Heavy-chain substitutions in an antibody Fv modelled against an ankyrin repeat protein

A surface that mixes acidic and basic side chains with hydrophobic patches and exposed loop backbone makes competing demands on a binder, which must cover the nonpolar groups while finding partners for the polar ones it removes from water. The site considered here, on an ankyrin repeat domain-containing protein from Streptomycetaceae, posed this problem to an antibody Fv. All structures were computed, as was every judgement of whether a substitution strengthened, weakened or preserved binding; nothing was measured.

Target sequence: MTMADALKRENPWTPAHQAVELSEHATLTRVLDEGADADEVCCRMNLLMHAIDTEVDVANQSGEPIDSALTAVLLAYGADPHLAVNGETAYDWASELRHDMAIRLMDRFSTRQAKLKARFRSIRRR

Starting Fv sequences: VH: QVQLVQSGAEVKKPGASVKVSCKASGYTFTDYTLNWVRQAPGQGLEWMGEIYPGNGGTYYDEKFQGRVTMTRDTSISTAYMELSRLRSDDTAVYYCARADVSERGGLGYWGQGTTVTVSS VL: DIQMTQSPSFLSASVGDRVTITCRASQSISTSLAWYQQKPEKAPKRLIYKANTLQSGVPSRFSGSGSGTEFTLTISSLQPEDFATYYCQQGKSVSFTFGQGTKLEIK

Residues were numbered sequentially along each chain, without an antibody numbering scheme. In the starting model, heavy-chain Asp31, Tyr32 and Thr33 of CDR-H1 gathered around target Asn86. Target Arg44 formed salt bridges with heavy-chain Glu50 and Glu103 and lay against light-chain Phe96, while light-chain Lys50 and Lys92 paired with acidic target residues. Each variant was built on, and compared with, the best design so far, termed the template.

With heavy-chain S102G, in CDR-H3, predicted binding to the target improved. The serine had hydrogen-bonded to target Glu88, and the glycine reached the same residue through its backbone. Light-chain Val94 also gained packing against target Pro12. Glycine takes up little room and permits backbone angles unfavorable to other residues, either of which may have helped the loop settle. This variant became the template.

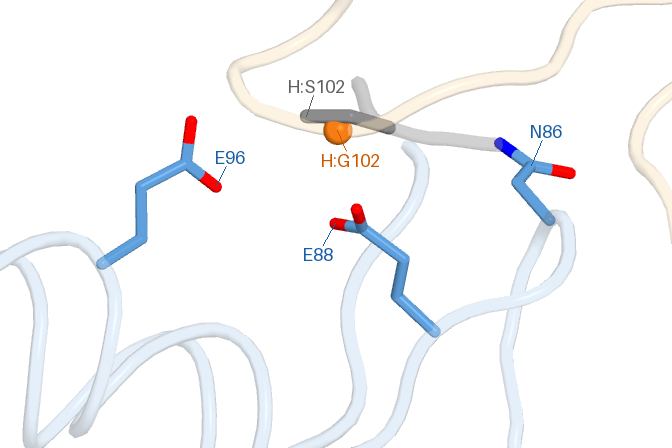
Heavy-chain S102G is shown near target Asn86, Glu88 and Glu96, with the old side chain in gray, the new one in orange and target residues in blue. Dashes in these pictures mark polar contacts in a single prediction; a bond that most other predictions lack is treated as absent in the text.

Once heavy-chain Y59E was introduced in CDR-H2, the Fv was predicted to be a far weaker binder. The tyrosine had rested against target Pro12, a favorable pairing of an aromatic face with a proline ring. The variant could not be placed reliably on the target, so its contacts were unknown, but a carboxylate was presumably a poor replacement at this nonpolar patch. The tyrosine was kept.

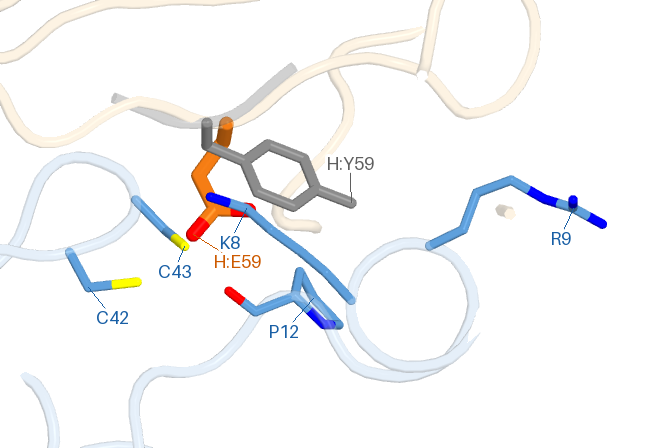
Heavy-chain Y59E is shown with target Lys8, Arg9, Pro12, Cys42 and Cys43.

Relative to the template, heavy-chain Y52D gave weaker predicted binding. This CDR-H2 tyrosine had packed against target Val41, whereas the aspartate made no lasting contact. Heavy-chain Asp31 lost its backbone hydrogen bond to target Asn86, and heavy-chain Thr33 and Glu62 lost their packing against target Arg44 and Arg9, respectively. New contacts, including heavy-chain Arg104 against target Trp93 and a hydrogen bond from light-chain Ser28 to target Asp57, apparently did not compensate. The substitution was dropped.

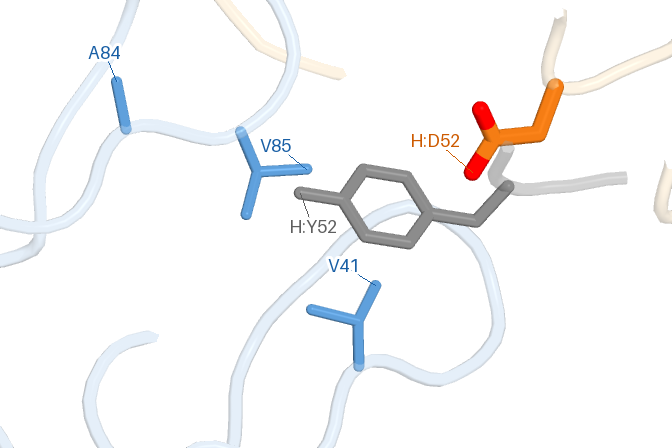
Heavy-chain Y52D is shown with target Val41, Ala84 and Val85.

For the heavy-chain G102M variant, the interface was predicted to bind far worse. The glycine backbone had hydrogen-bonded to target Glu88, but with methionine no dependable model of the complex emerged. A long side chain may have found no room where CDR-H3 approached the target. The glycine remained in the template.

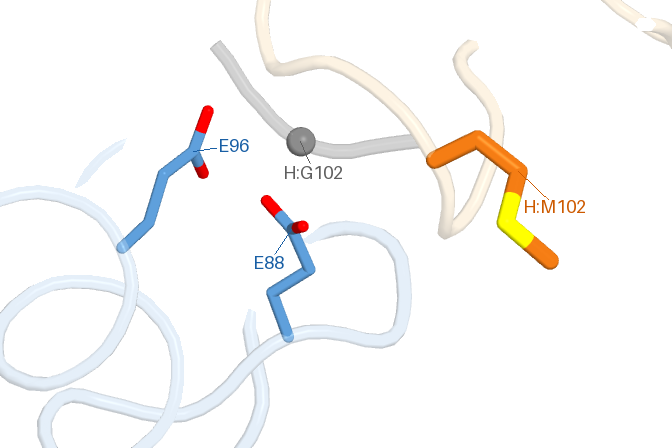
Heavy-chain G102M is shown with target Glu88 and Glu96.

Modelling heavy-chain Y52N suggested poorer binding to the target. Like aspartate, asparagine gave up the packing against target Val41 without finding a steady partner, and the same contacts of heavy-chain Asp31, Thr33 and Glu62 disappeared. Because a neutral residue behaved much like the acidic one, the loss of the aromatic ring seemed a likelier cause than charge. The template was unchanged.

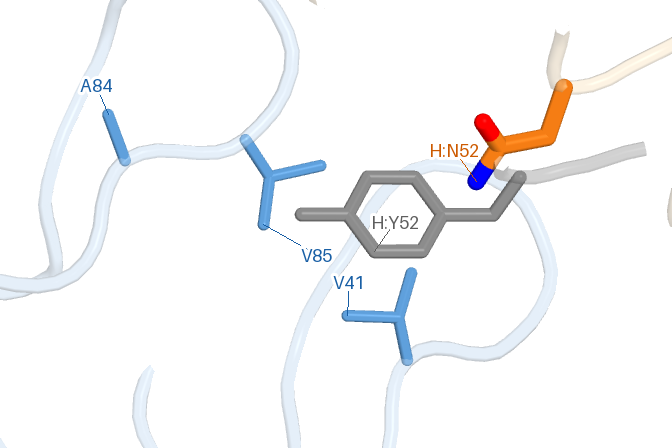
Heavy-chain Y52N is shown with target Val41, Ala84 and Val85.

With heavy-chain N55W, in CDR-H2, the Fv was predicted to hold the target far less firmly. The asparagine had hydrogen-bonded to the backbone of target Val41. The tryptophan variant yielded no trustworthy binding arrangement, and it could only be inferred that a bulky indole fitted poorly where a small amide had met the main chain. It was not carried forward.

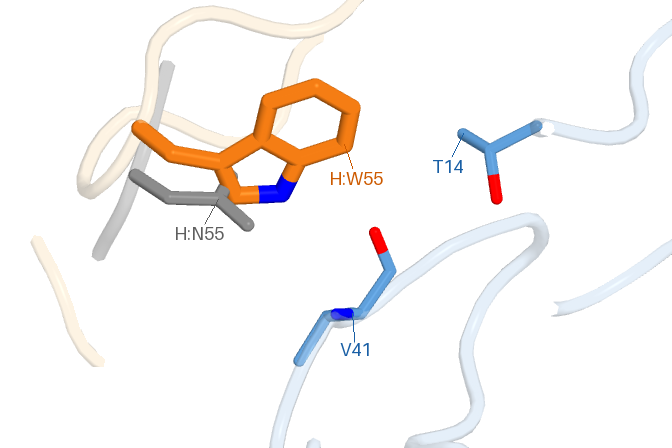
Heavy-chain N55W is shown with target Thr14 and Val41.

In the case of heavy-chain N55R, predicted binding worsened. The arginine exchanged the hydrogen bond to target Val41 for salt bridges with target Asp37 and Asp39, also packing against the latter and bonding to its backbone. Heavy-chain Tyr52 gained contacts with target Ala84 and Val85. Elsewhere, however, heavy-chain Gly102 lost its hydrogen bond to target Glu88, and light-chain Lys50 its salt bridge to target Glu96. Accommodating the longer side chain may have shifted the Fv at a cost greater than the local gain. The asparagine was retained.

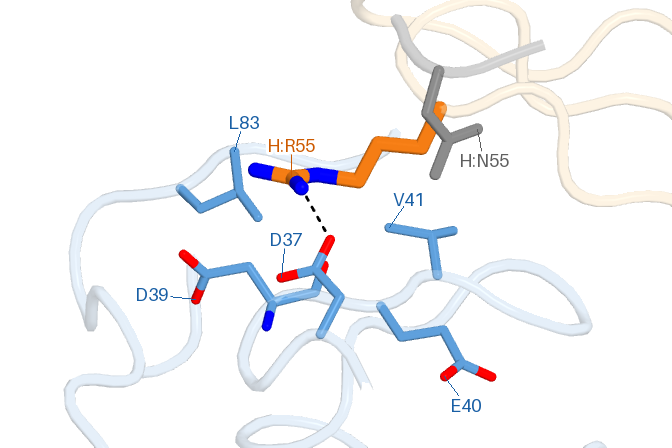
Heavy-chain N55R is shown with target Asp37, Asp39, Glu40, Val41 and Leu83.

Once heavy-chain G102N was introduced, the Fv became a weaker binder in the predictions. The glycine's backbone hydrogen bond to target Glu88 gave way to glancing contact with target Asn86 and Glu88. The penalty was milder than with methionine, consistent with a cramped position at which longer side chains cost more. The template kept its glycine.

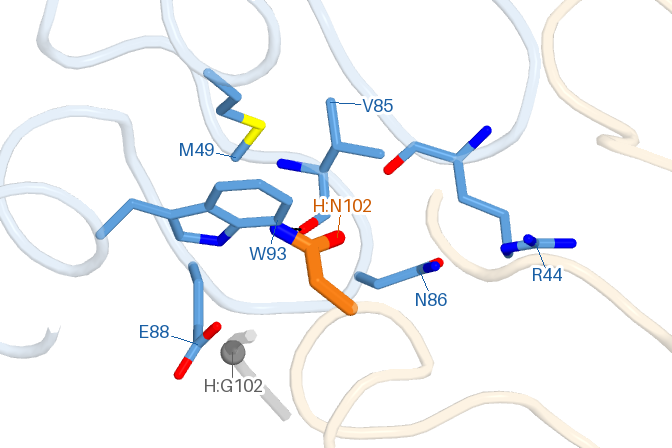
Heavy-chain G102N is shown with the old binder laid onto the new pose, among target residues including Arg44, Asn86, Glu88 and Trp93.

Against the template, heavy-chain Y32G was computed to bind far more weakly. This CDR-H1 tyrosine had covered target Asn86 and Gly87, and the position of the variant on the target was too uncertain to interpret. Glycine removed the whole packing surface and may also have loosened a loop whose neighboring residues hydrogen-bonded to target Asn86. The substitution was set aside.

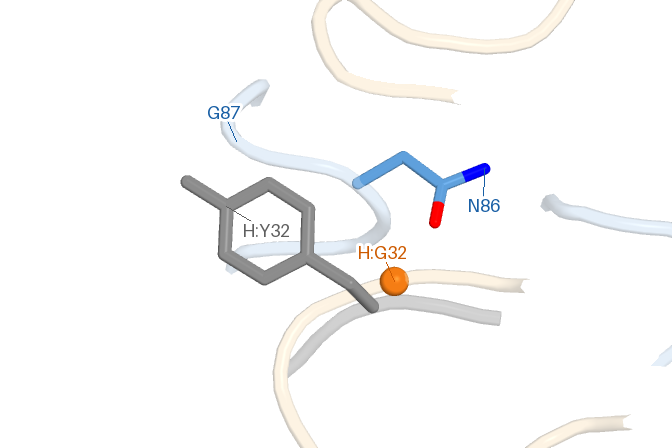
Heavy-chain Y32G is shown with target Asn86 and Gly87.

For the heavy-chain V101E variant, the interface was predicted to bind better. In the template, this CDR-H3 valine had only grazed target Asn86 and Glu88. The glutamate formed a backbone-to-backbone hydrogen bond with target Asn86, as the valine had in the starting model, although it brought its negative charge close to target Glu88. Heavy-chain Gln65 gained packing against target Asp5, while heavy-chain Gly102 lost its bond to target Glu88 and light-chain Val94 its contact with target Trp13. These mixed changes did not clearly explain the improvement. The variant, carrying heavy-chain S102G+V101E, became the template.

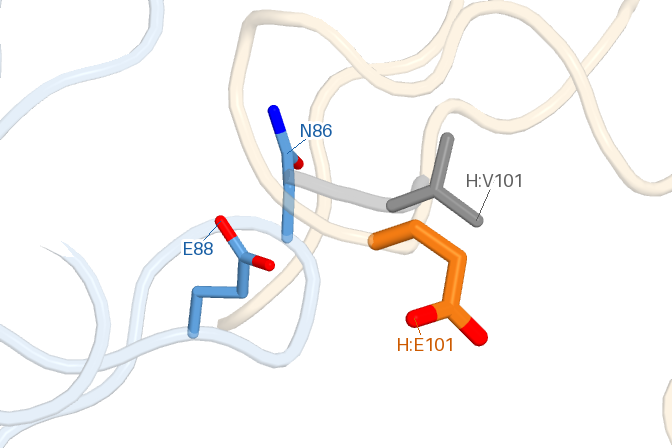
Heavy-chain V101E is shown with target Asn86 and Glu88.

Evaluation of heavy-chain E103P suggested far better predicted binding. In the template, this CDR-H3 glutamate had packed against target Arg44 and Trp93, without the salt bridge of the starting model. Proline preserved that packing, extended it to target Met45 and Met49, and made a backbone hydrogen bond to target Arg44. Heavy-chain Arg104 gained a salt bridge with target Asp53 and packing against target Trp93, and light-chain Val94 again met target Trp13. A nonpolar ring probably suited these methionine and tryptophan surroundings better than a carboxylate, and its rigidity may have steadied the loop. The substitution was added to the template.

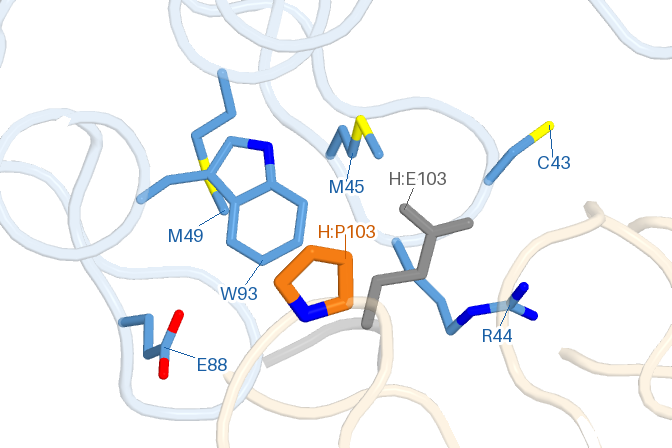
Heavy-chain E103P is shown among target residues including Arg44, Met45, Met49 and Trp93.

With heavy-chain A99L, in CDR-H3, the Fv was predicted to hold the target about as firmly as before. The alanine had made only marginal contact with target Asn86, whereas leucine packed against both that residue and target Arg44. The target arginine, however, lost its packing with heavy-chain Thr33 and its hydrogen bond to the backbone of heavy-chain Pro103. The added bulk appeared to trade existing contacts for new ones, and the alanine stayed.

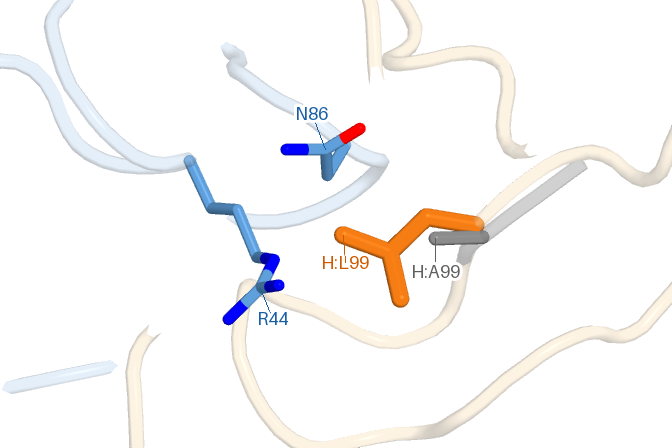
Heavy-chain A99L is shown with target Arg44 and Asn86.

As for heavy-chain T33N, in CDR-H1, predicted binding stayed roughly where it was. Like the threonine, asparagine packed against target Arg44 and hydrogen-bonded to target Asn86 through both backbone and side chain. Additional packing against target Asn86 brought no evident benefit, suggesting that either small polar residue could fill the role. The template retained threonine.

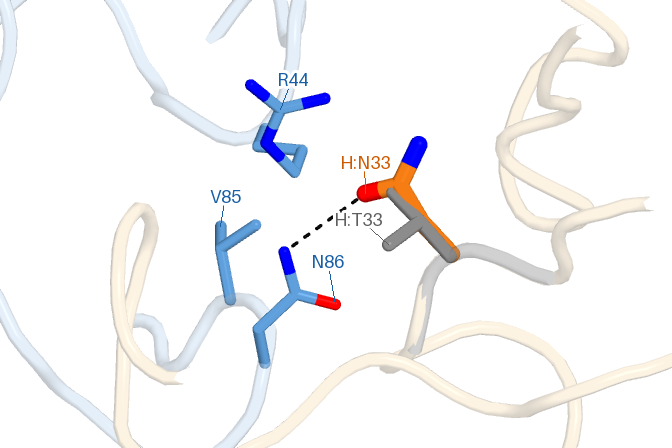
Heavy-chain T33N is shown with target Arg44, Val85 and Asn86.

Once heavy-chain G102K was introduced, the Fv was expected to be a far weaker binder. In this template the glycine had shared a backbone-to-backbone hydrogen bond with target Asn86; with lysine, the complex could not be modelled with confidence. Although target Glu88 offered an opposite charge nearby, limited space or a need for glycine's backbone geometry probably mattered more. The substitution was not kept.

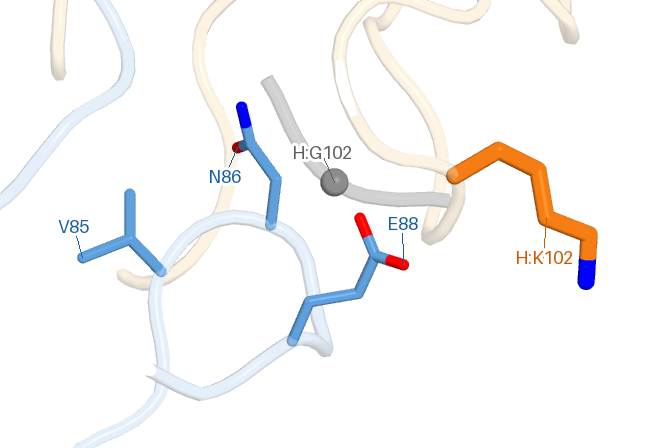
Heavy-chain G102K is shown with target Val85, Asn86 and Glu88.

The best design overall carried heavy-chain S102G+V101E+E103P with an unaltered light chain. Its interface was modelled with confidence, and its predicted binding was far better than that of the starting Fv.

Final Fv sequences: VH: QVQLVQSGAEVKKPGASVKVSCKASGYTFTDYTLNWVRQAPGQGLEWMGEIYPGNGGTYYDEKFQGRVTMTRDTSISTAYMELSRLRSDDTAVYYCARADEGPRGGLGYWGQGTTVTVSS VL: DIQMTQSPSFLSASVGDRVTITCRASQSISTSLAWYQQKPEKAPKRLIYKANTLQSGVPSRFSGSGSGTEFTLTISSLQPEDFATYYCQQGKSVSFTFGQGTKLEIK

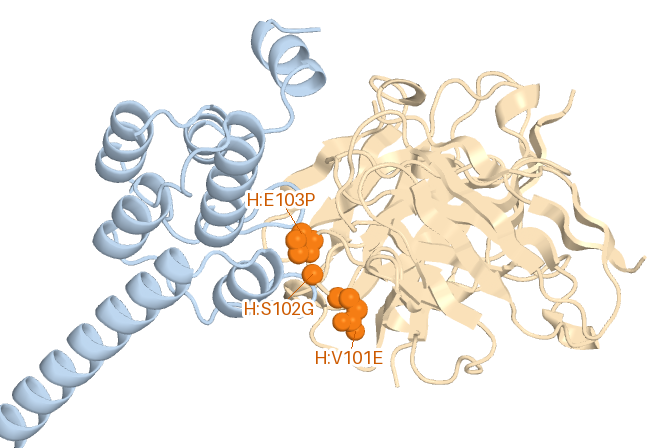
The whole final complex is shown with the target in pale blue, the Fv in pale orange and the side chains that differ from the start as orange spheres.

The predictions favored a binder that surrounded target Arg44 and hydrogen-bonded to target Asn86, largely through its backbone. In heavy-chain CDR-H3, they favored glycine at position 102, proline at 103 against target Met45, Met49 and Trp93, and, for less clear reasons, glutamate over valine at 101. They also favored the aromatic rings of heavy-chain Tyr32, Tyr52 and Tyr59 against target Asn86, Val41 and Pro12, respectively, and the small amide of heavy-chain Asn55 at the target backbone. Heavy-chain position 33 accepted threonine or asparagine, and position 99 alanine or leucine. Salt bridges from heavy-chain Glu50 and Arg104 and light-chain Lys50 and Lys92, with packing by light-chain Val94 and Phe96, supported the modelled interface, although these positions were not varied. The changes to avoid were a side chain at heavy-chain position 102, especially a long one, small or acidic replacements for the contacting tyrosines, and large residues at heavy-chain position 55, even where they formed new salt bridges.